# Shaping a nanobody against a DUF2703 protein

A loop cysteine, whose backbone pairs with the nanobody's CDR3, is the landmark of this site. The target is a DUF2703 domain-containing protein from the Bacteroidota/Chlorobiota group, and the sequence may be a single domain of it.

Target: MVRVEVQYFRGCPNSDEMIRQVKEAIKDLDGVEYNEVLIETEELARKYGFRGSPTLLINGKDFEGMPIPPLASLSCRVYIKGLPTIEQIREKISSILENK

Starting nanobody: EVQLVESGGGLVRAGGSLRLSCAASLRTSSSIIVAMGWFRQDPGKEREFVAAIGWSGGSTSYPDSVKGRFTISKDNARNAVYLQMNNLKPEDTAVYYCAVFVLRPGVILAHQYWGQGTQVTVSS

The predicted pose of the binder on its target:
């Protein structure tokens, strides 16, 4: 079972797009547990170690390897090379599912 | 640094309208506005998201509690954002804070800054 989580704040750009891409990437995969976590307060941002909106976690690890920030806060995350693509997300999850 | 100047709050009867305005000033030209928006806060509670607009593309976002009643708009030339609040209800009573998410050079997280707030009171 691979845990896939999107942490997001509705006020930041790209949050809806990442959710859509993740859902498309996993729609035909078995063994995936999907969660969305809405982060709209500084208290929740601290609780989750928020890396800015949107953040994709797979088995608790950031898709791009970003560590938990020293002072988590409500923030928008900039993806310099663009959001992860559907194919990149699907390939990562499929690799985990096959690697026992 | 970031400075925010808010205006437009006040007292209004239920069903009425108010328009909030906010202008942001950035101290350095190398910092970039990513989004602007509005939060509100009742005493003793955390700030609640109300509306946001992406700065380059203009996409808007609202929670269900205000969708269809509130409209956010922007003026990029003035670094200003506006909140048109229609069909106001007593539960909309709060201090409304303008917020800006600013990206500084060399980082990938645009952190939020907000102003002093403006009181909106909706009487029944």
């Amino acid at each position: 079972m691979v845990r896939v989580e999107v942490q997001y704040f509705r006020g930041c750009p790209n949050s809806d797009e990442m959710i859509r891409q993740v859902k498309e990437a996993i729609k035909d995969l078995d063994g995936v547990e999907y969660n969305e976590v809405l982060i709209e307060t500084e208290e929740l941002a601290r609780k989750y170690g928020f890396r800015g909106s949107p953040t994709l976690l797979i088995n608790g690890k950031d898709f791009e390897g970003m560590p938990i920030p020293p002072l988590a806060s409500l923030s928008c995350r900039v993806y310099i090379k663009g959001l992860p693509t559907i194919e990149q997300i699907r390939e990562k999850i499929s690799s985990i599912l096959e690697n026992k | 640094e970031v400075q925010l100047v808010e205006s437009g709050g006040g007292l209004v009867r239920a069903g009425g309208s108010l328009r909030l305005s906010c202008a942001a000033s950035l101290r350095t030209s190398s910092s970039i506005i990513v989004a602007m928006g509005w939060f509100r806060q009742d005493p003793g509670k955390e700030r609640e998201f109300v509306a946001a607009i992406g700065w380059s593309g203009g996409s808007t976002s609202y929670p269900d509690s205000v969708k269809g009643r509130f409209t956010i708009s922007k003026d990029n030339a003035r670094n200003a954002v506006y909140l048109q609040m229609n069909n106001l209800k007593p539960e909309d009573t709060a201090v409304y804070y303008c917020a800006v998410f600013v990206l500084r050079p060399g980082v990938i997280l645009a952190h939020q800054y907000w102003g002093q707030g403006t009181q909106v009171t909706v009487s029944s």

All structures and binding outcomes here come from computation, not measurement. Numbering is sequential along each chain and follows no antibody scheme.

Substitutions are always in the nanobody. Each trial modifies the running best, initially the starting design, and is compared with it. Substitutions carry forward only where stated.

## CDR3 along the Cys76 loop

Trial 1 is A110D. The binder's Ala110 forms a backbone-to-backbone hydrogen bond with the target's Cys76. How does the variant bind compared with the running best?

Result: It is predicted to bind far more weakly, and no reliable complex emerges. Backbone pairing holds this position close to the target, probably making it sensitive to side-chain size and polarity.

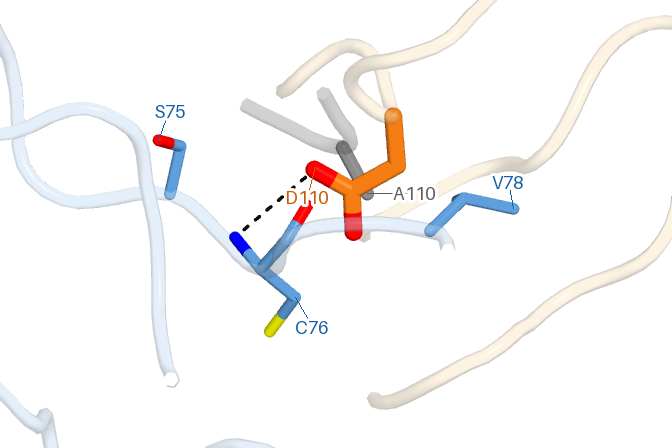
A110D near Ser75, Cys76 and Val78, with the old side chain gray, the new one orange and target residues blue. Only one of the repeated predictions is pictured each time, with dashes for its possible hydrogen bonds; some don't hold up in repeat predictions, and the text doesn't count them.

Trial 2 is A110I/Q112V. Ala110 pairs with the target's Cys76, while Gln112 hydrogen-bonds to its Glu42 and rests against its Leu74. Would you expect this pair to destabilise the complex?

Result: Yes, the predicted destabilisation is large, and the binding mode becomes uncertain. Either branched side chain could be responsible.

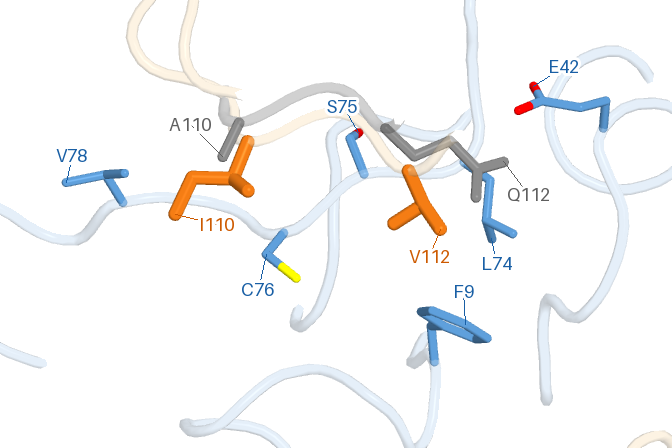
A110I/Q112V near the target's Glu42, Leu74 and Cys76.

Trial 3 is A110L, replacing only the alanine paired with the target's Cys76. Gain, loss or wash?

Result: A large predicted loss, without a dependable structure. Leucine is uncharged, so charge alone cannot explain this position's sensitivity. The fit probably matters too.

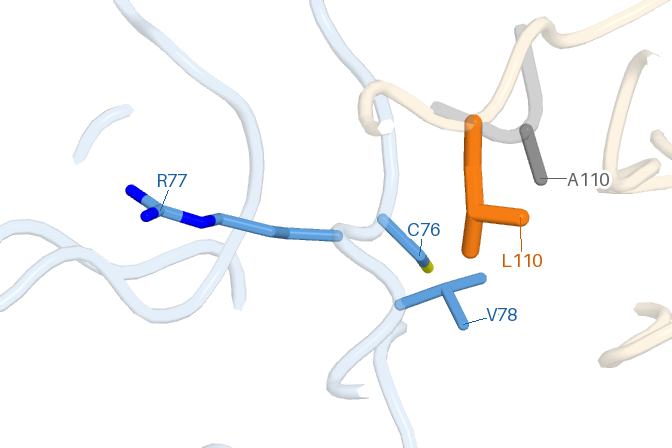
A110L beside the target's Cys76, Arg77 and Val78.

Trial 4 is L109G. The binder's Leu109 lies against the target's Arg51, Met66 and Arg77. Is the variant a stronger binder or a weaker one?

Result: A much weaker one in the model, which cannot place it reliably. Methionine and the carbon stems of arginines offer nonpolar surface, which glycine presumably leaves uncovered while also loosening the loop.

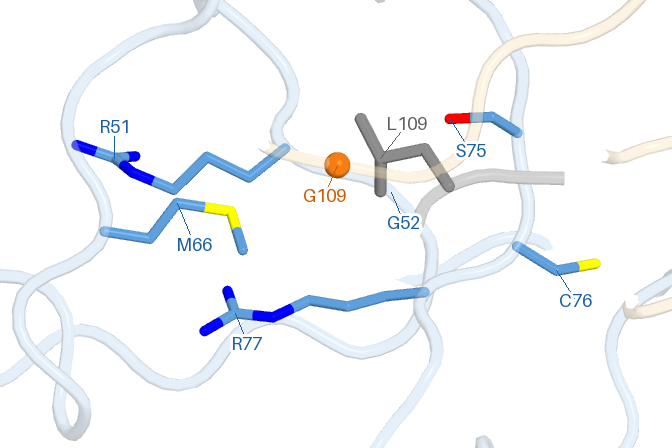
L109G among the target's Arg51, Met66 and Arg77.

Trial 5 is I108F/H111Y. Ile108 pairs its backbone with the target's Val78 and touches its Ile80, while His111 hydrogen-bonds to its Ser73. How does binding compare?

Result: Predicted binding is about the same, and the starting design stays. Phe108 keeps isoleucine's contacts, and Tyr111 trades the hydrogen bond for packing on the target's Ser75. Both positions appear to accept large rings, though opposing effects could cancel.

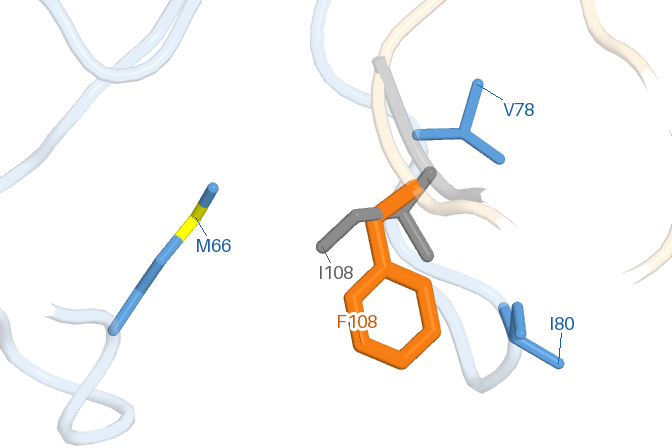
I108F near the target's Met66, Val78 and Ile80.

Trial 6 is I108P, at the same residue that meets the target's Val78 and Ile80. Would this destabilise the complex?

Result: Yes, the complex is likely less stable, and its geometry is unresolved. Proline has no backbone NH and restricts the chain's shape, so it may disrupt the pairing that phenylalanine preserves.

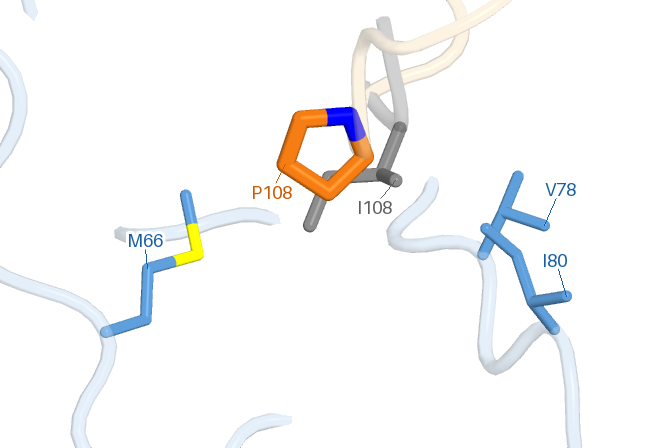
I108P near the target's Val78 and Ile80.

Trial 7 is F101R/L109I. Phe101 sits against the target's Phe9, Ser75 and Cys76, and Leu109 against its Arg51, Met66 and Arg77. Gain, loss or wash?

Result: A large computed loss, with no trustworthy arrangement of the chains. Charge in a largely nonpolar patch is a plausible cause, but isoleucine's different branching could also contribute.

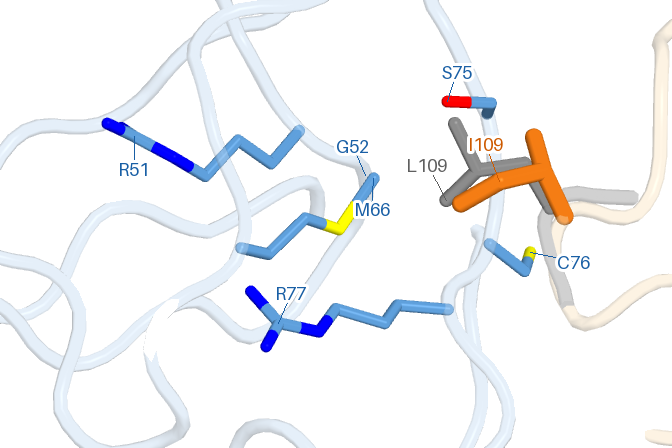
L109I among the target's Arg51, Met66 and Arg77.

## The Arg10 and Val78 sides of the site

Trial 8 is S61D. In CDR2, Ser61 hydrogen-bonds to the backbone of the target's Arg10. Stronger binder or weaker?

Result: Far weaker by prediction, with no settled binding mode. Aspartate might seem a natural partner for arginine, but the existing contact is with the backbone. Serine's hydroxyl can donate a hydrogen bond there, and a carboxylate cannot.

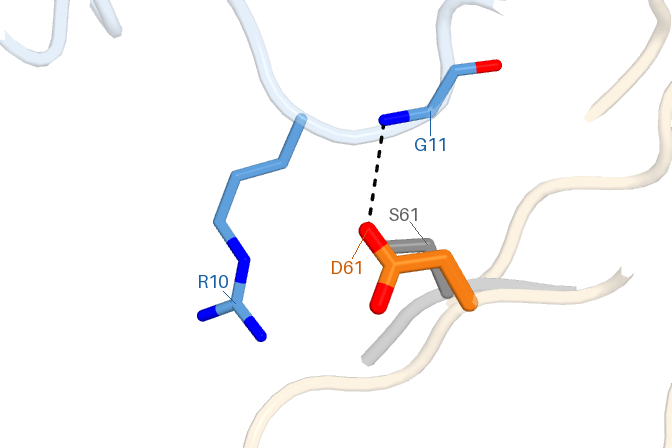
S61D beside the target's Arg10 and Gly11.

Trial 9 is L103V. In CDR3, Leu103 leans on the target's Val78. How does the variant compare with the running best?

Result: It is expected to bind more weakly. Val103 still reaches the target's Val78. Elsewhere, Ala110 gains packing on the target's Cys76 and Gln112 bonds to its Leu74 backbone, while His111 loses its bond to the target's Ser73. The shorter side chain may shift CDR3, but the contacts do not clearly explain the loss.

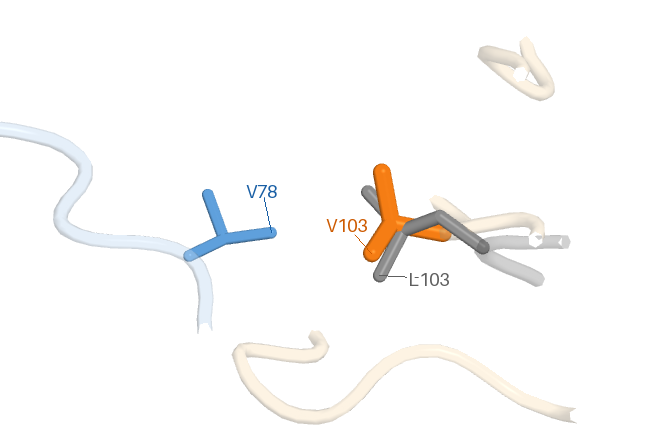
L103V beside the target's Val78.

Trial 10 is G54F. In CDR2, Gly54 has no lasting contact with the target. Would a phenylalanine here destabilise the complex?

Result: No, the complex is predicted to be greatly stabilised, and G54F enters the running best. Phe54 covers the target's Gly11, Cys12 and Pro13, although Gln112 slips off the target's Leu74. The ring probably helps by burying loop surface that glycine cannot reach.

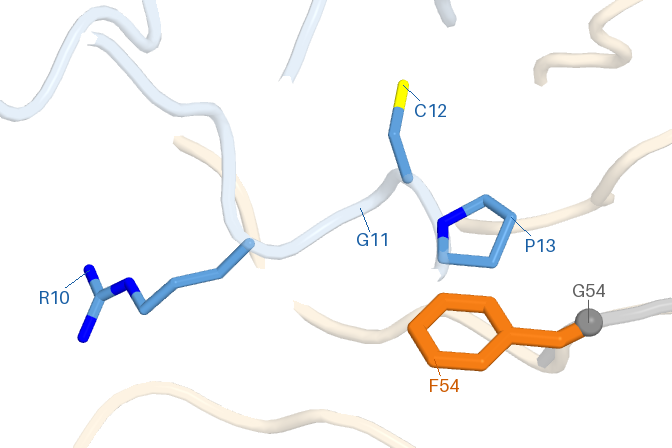
G54F against the target's Gly11, Cys12 and Pro13.

## CDR3 around Met66 and Leu74

Trial 11 is L109G, now with Phe54 present. Leu109 here contacts the target's Met66 and Arg77. Gain, loss or wash?

Result: A large predicted loss, again without a credible complex. The added CDR2 contact apparently cannot compensate for removing this leucine.

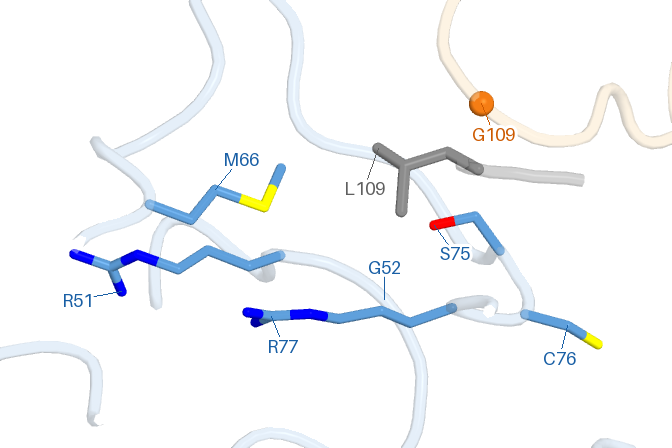
L109G near the target's Met66 and Arg77, with the variant laid onto the earlier design's pose.

Trial 12 is Q112L. Gln112 currently hydrogen-bonds to the target's Glu42. Is the variant a stronger binder or a weaker one?

Result: A stronger one in the model, so Q112L is carried forward. Leu112 gives up the hydrogen bond and settles against the target's Leu74. Water competes for polar groups, so burying nonpolar surface may be worth more here than the lost bond.

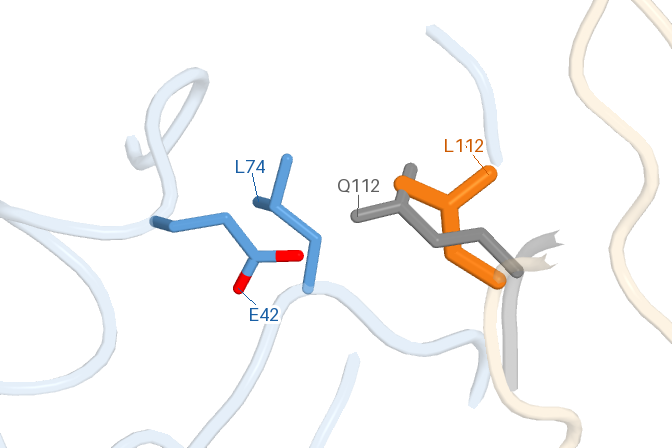
Q112L near the target's Glu42 and Leu74.

## Where the Cys12 and Cys76 loops meet

Trial 13 is F54I/A110Q. Phe54 covers the target's Gly11, Cys12 and Pro13, and Ala110 pairs with its Cys76. How does binding compare?

Result: The variant is predicted to bind far more weakly. Both positions keep their contacts, and Gln110 also touches the target's Val78. Other contacts rearrange: the binder's Tyr62 and Leu109 gain partners, while Val34, Glu46 and Phe49 each lose an interaction. Glutamine may be nudging the interface out of place, though this pair cannot establish that.

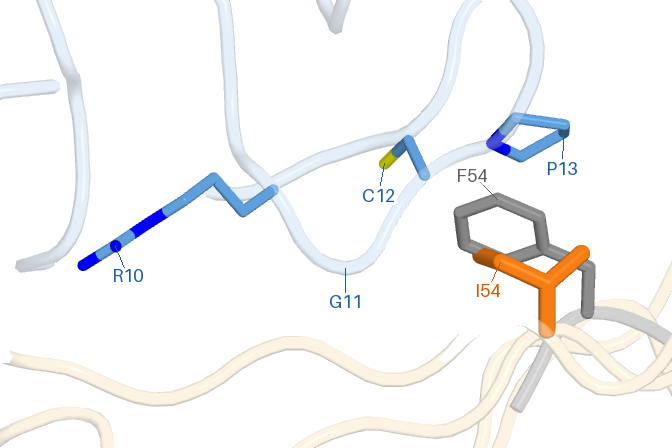
F54I beside the target's Gly11, Cys12 and Pro13.

Trial 14 is F101D. Phe101 now touches the target's Phe9, Cys12, Ser75 and Cys76. Would you expect destabilisation?

Result: Yes, a large one is predicted, and no convincing complex forms. Aspartate probably both loses the ring's packing across the loops and brings charge into nonpolar surroundings.

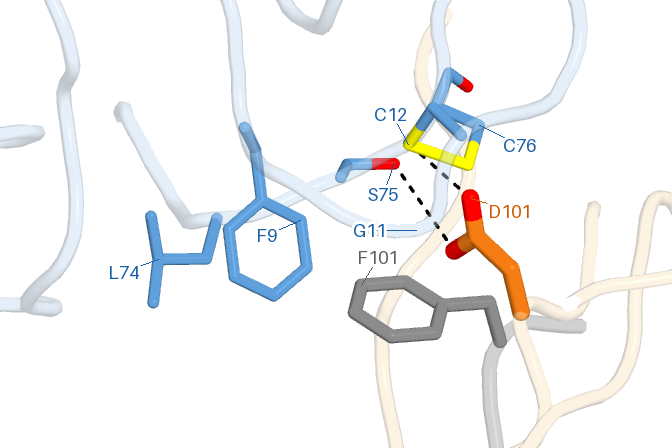
F101D among the target's Phe9, Cys12, Ser75 and Cys76.

Trial 15 is A110G, again at the alanine paired with the target's Cys76. Gain, loss or wash?

Result: A large computed loss, with the nanobody's placement uncertain. Since smaller and larger residues both fare poorly, alanine's methyl group may fill a tight space while keeping the backbone steadier than glycine does.

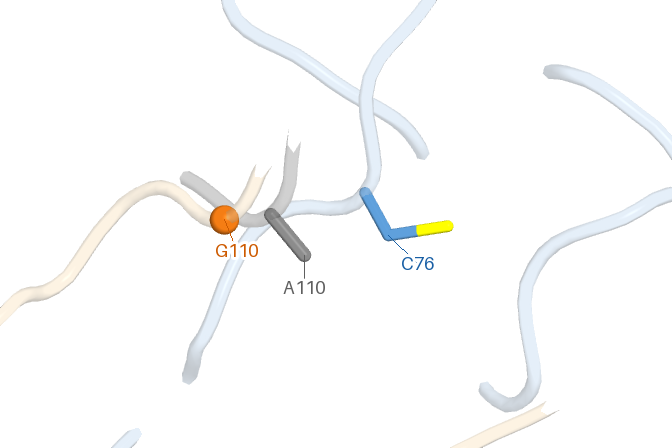
A110G beside the target's Cys76.

Trial 16 is V34A/F54M. In CDR1, Val34 touches the target's Pro13 and Cys76, while Phe54 spans its Gly11, Cys12 and Pro13. Stronger binder or weaker?

Result: Much weaker in the prediction. Ala34 has no persistent contact, and Met54 reaches only the target's Pro13. Thinner coverage of this loop is the likely cause, but the two substitutions' shares are unknown.

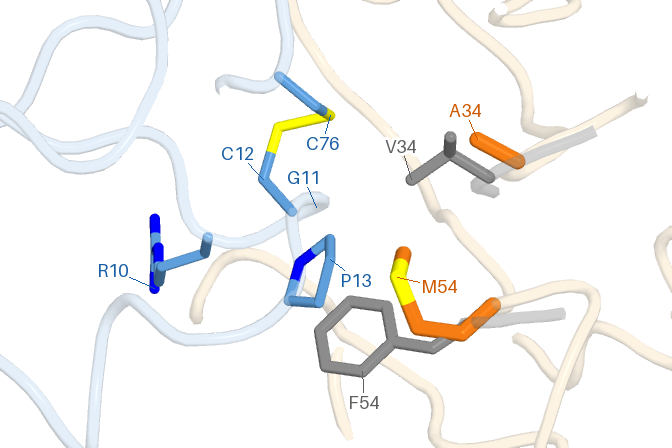
V34A/F54M near the target's Gly11, Cys12, Pro13 and Cys76.

Trial 17 is A35S/V107E. Ala35 in CDR1 only grazes the target's Gly11, and Val107 in CDR3 makes no regular contact. How does the variant bind?

Result: It is predicted to bind more tightly, and both substitutions join the running best. Ser35 hydrogen-bonds to the backbone of the target's Gly11, while Glu107 stays off the interface. The new bond is a plausible explanation, but neither substitution is tested alone.

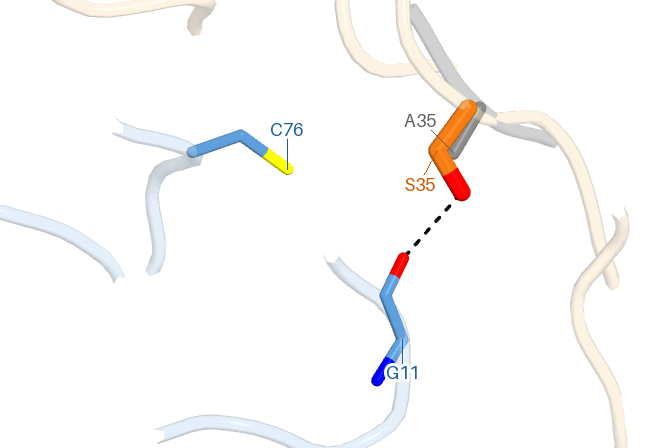
A35S near the target's Gly11 and Cys76.

Trial 18 is F54I alone, replacing the ring over the target's Gly11, Cys12 and Pro13. Would this destabilise the complex?

Result: No, predicted stability stays about the same, and Phe54 is retained. Ile54 touches the target's Cys12 and Pro13. Ser61 gains packing on the target's Arg10, while Phe49 leaves its Gly11. Nonpolar bulk seems sufficient without aromaticity. This also points to A110Q as the cause in trial 13, although the background differs.

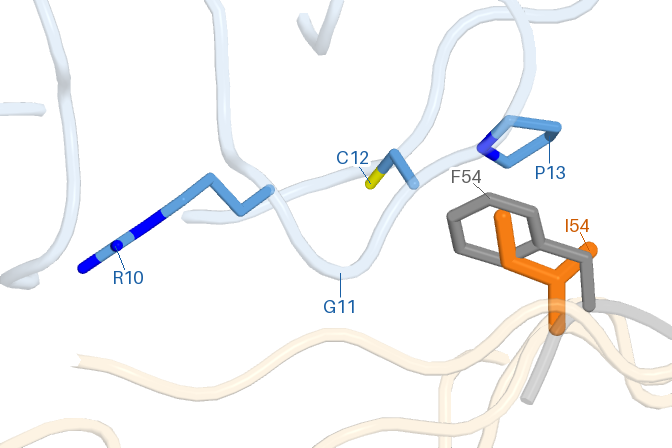
F54I near the target's Arg10, Gly11, Cys12 and Pro13.

Trial 19 is F101R. Phe101 here rests on the target's Phe9, Leu74, Ser75 and Cys76. Gain, loss or wash?

Result: A large predicted loss. Arg101 still touches the target's Phe9, Leu74 and Cys76, and even hydrogen-bonds to the Leu74 backbone. That bond probably cannot repay the cost of burying a charge. F101R could therefore account for trial 7, leaving the effect of L109I unknown.

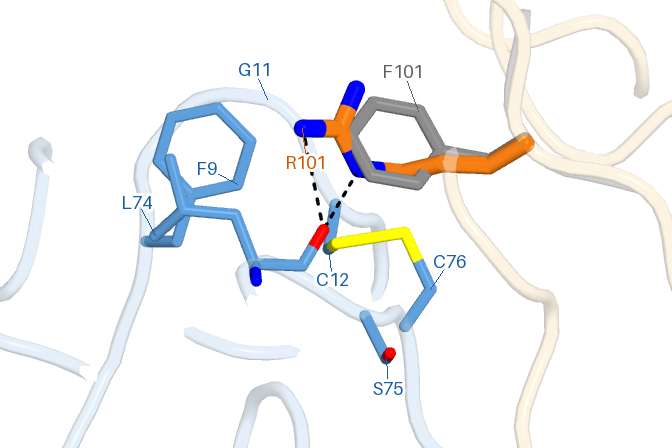
F101R among the target's Phe9, Leu74, Ser75 and Cys76.

## The whole interface

The best design comes from trial 17 and carries A35S/G54F/V107E/Q112L. It is predicted to bind far better than the start, with a confidently modelled interface.

Final nanobody: EVQLVESGGGLVRAGGSLRLSCAASLRTSSSIIVSMGWFRQDPGKEREFVAAIFWSGGSTSYPDSVKGRFTISKDNARNAVYLQMNNLKPEDTAVYYCAVFVLRPGEILAHLYWGQGTQVTVSS

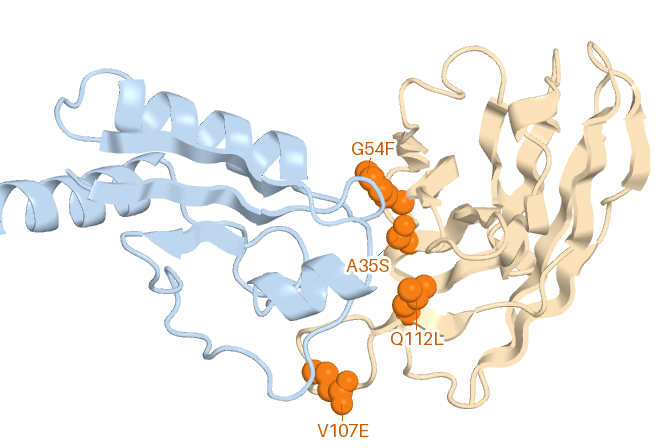
The final complex, with the target pale blue, the binder pale orange and side chains that differ from the start as orange spheres.

Along the target's Cys76 loop, the predictions favor backbone pairing through binder positions 108 and 110, supported by nonpolar side chains. Position 110 prefers alanine to everything else tried. Phe101 bridges the target's Phe9 and Cys76, Leu109 covers its Met66 and Arg77, Leu103 meets its Val78, and Leu112 meets its Leu74. Positions 108 and 111 accept aromatic residues when changed together.

On the target's Arg10 to Pro13 loop, the predictions favor phenylalanine or isoleucine at binder position 54, with Val34 alongside. Small hydroxyl side chains appear to suit the target's backbone, at position 61 and possibly 35. The framework's Phe39 and Phe49 also pack against the target's Phe9, but are never varied.

The substitutions to avoid, by these predictions, are either charge at 101, aspartate at 61, proline at 108, valine at 103, glycine at 109, and any enlargement or trimming of Ala110.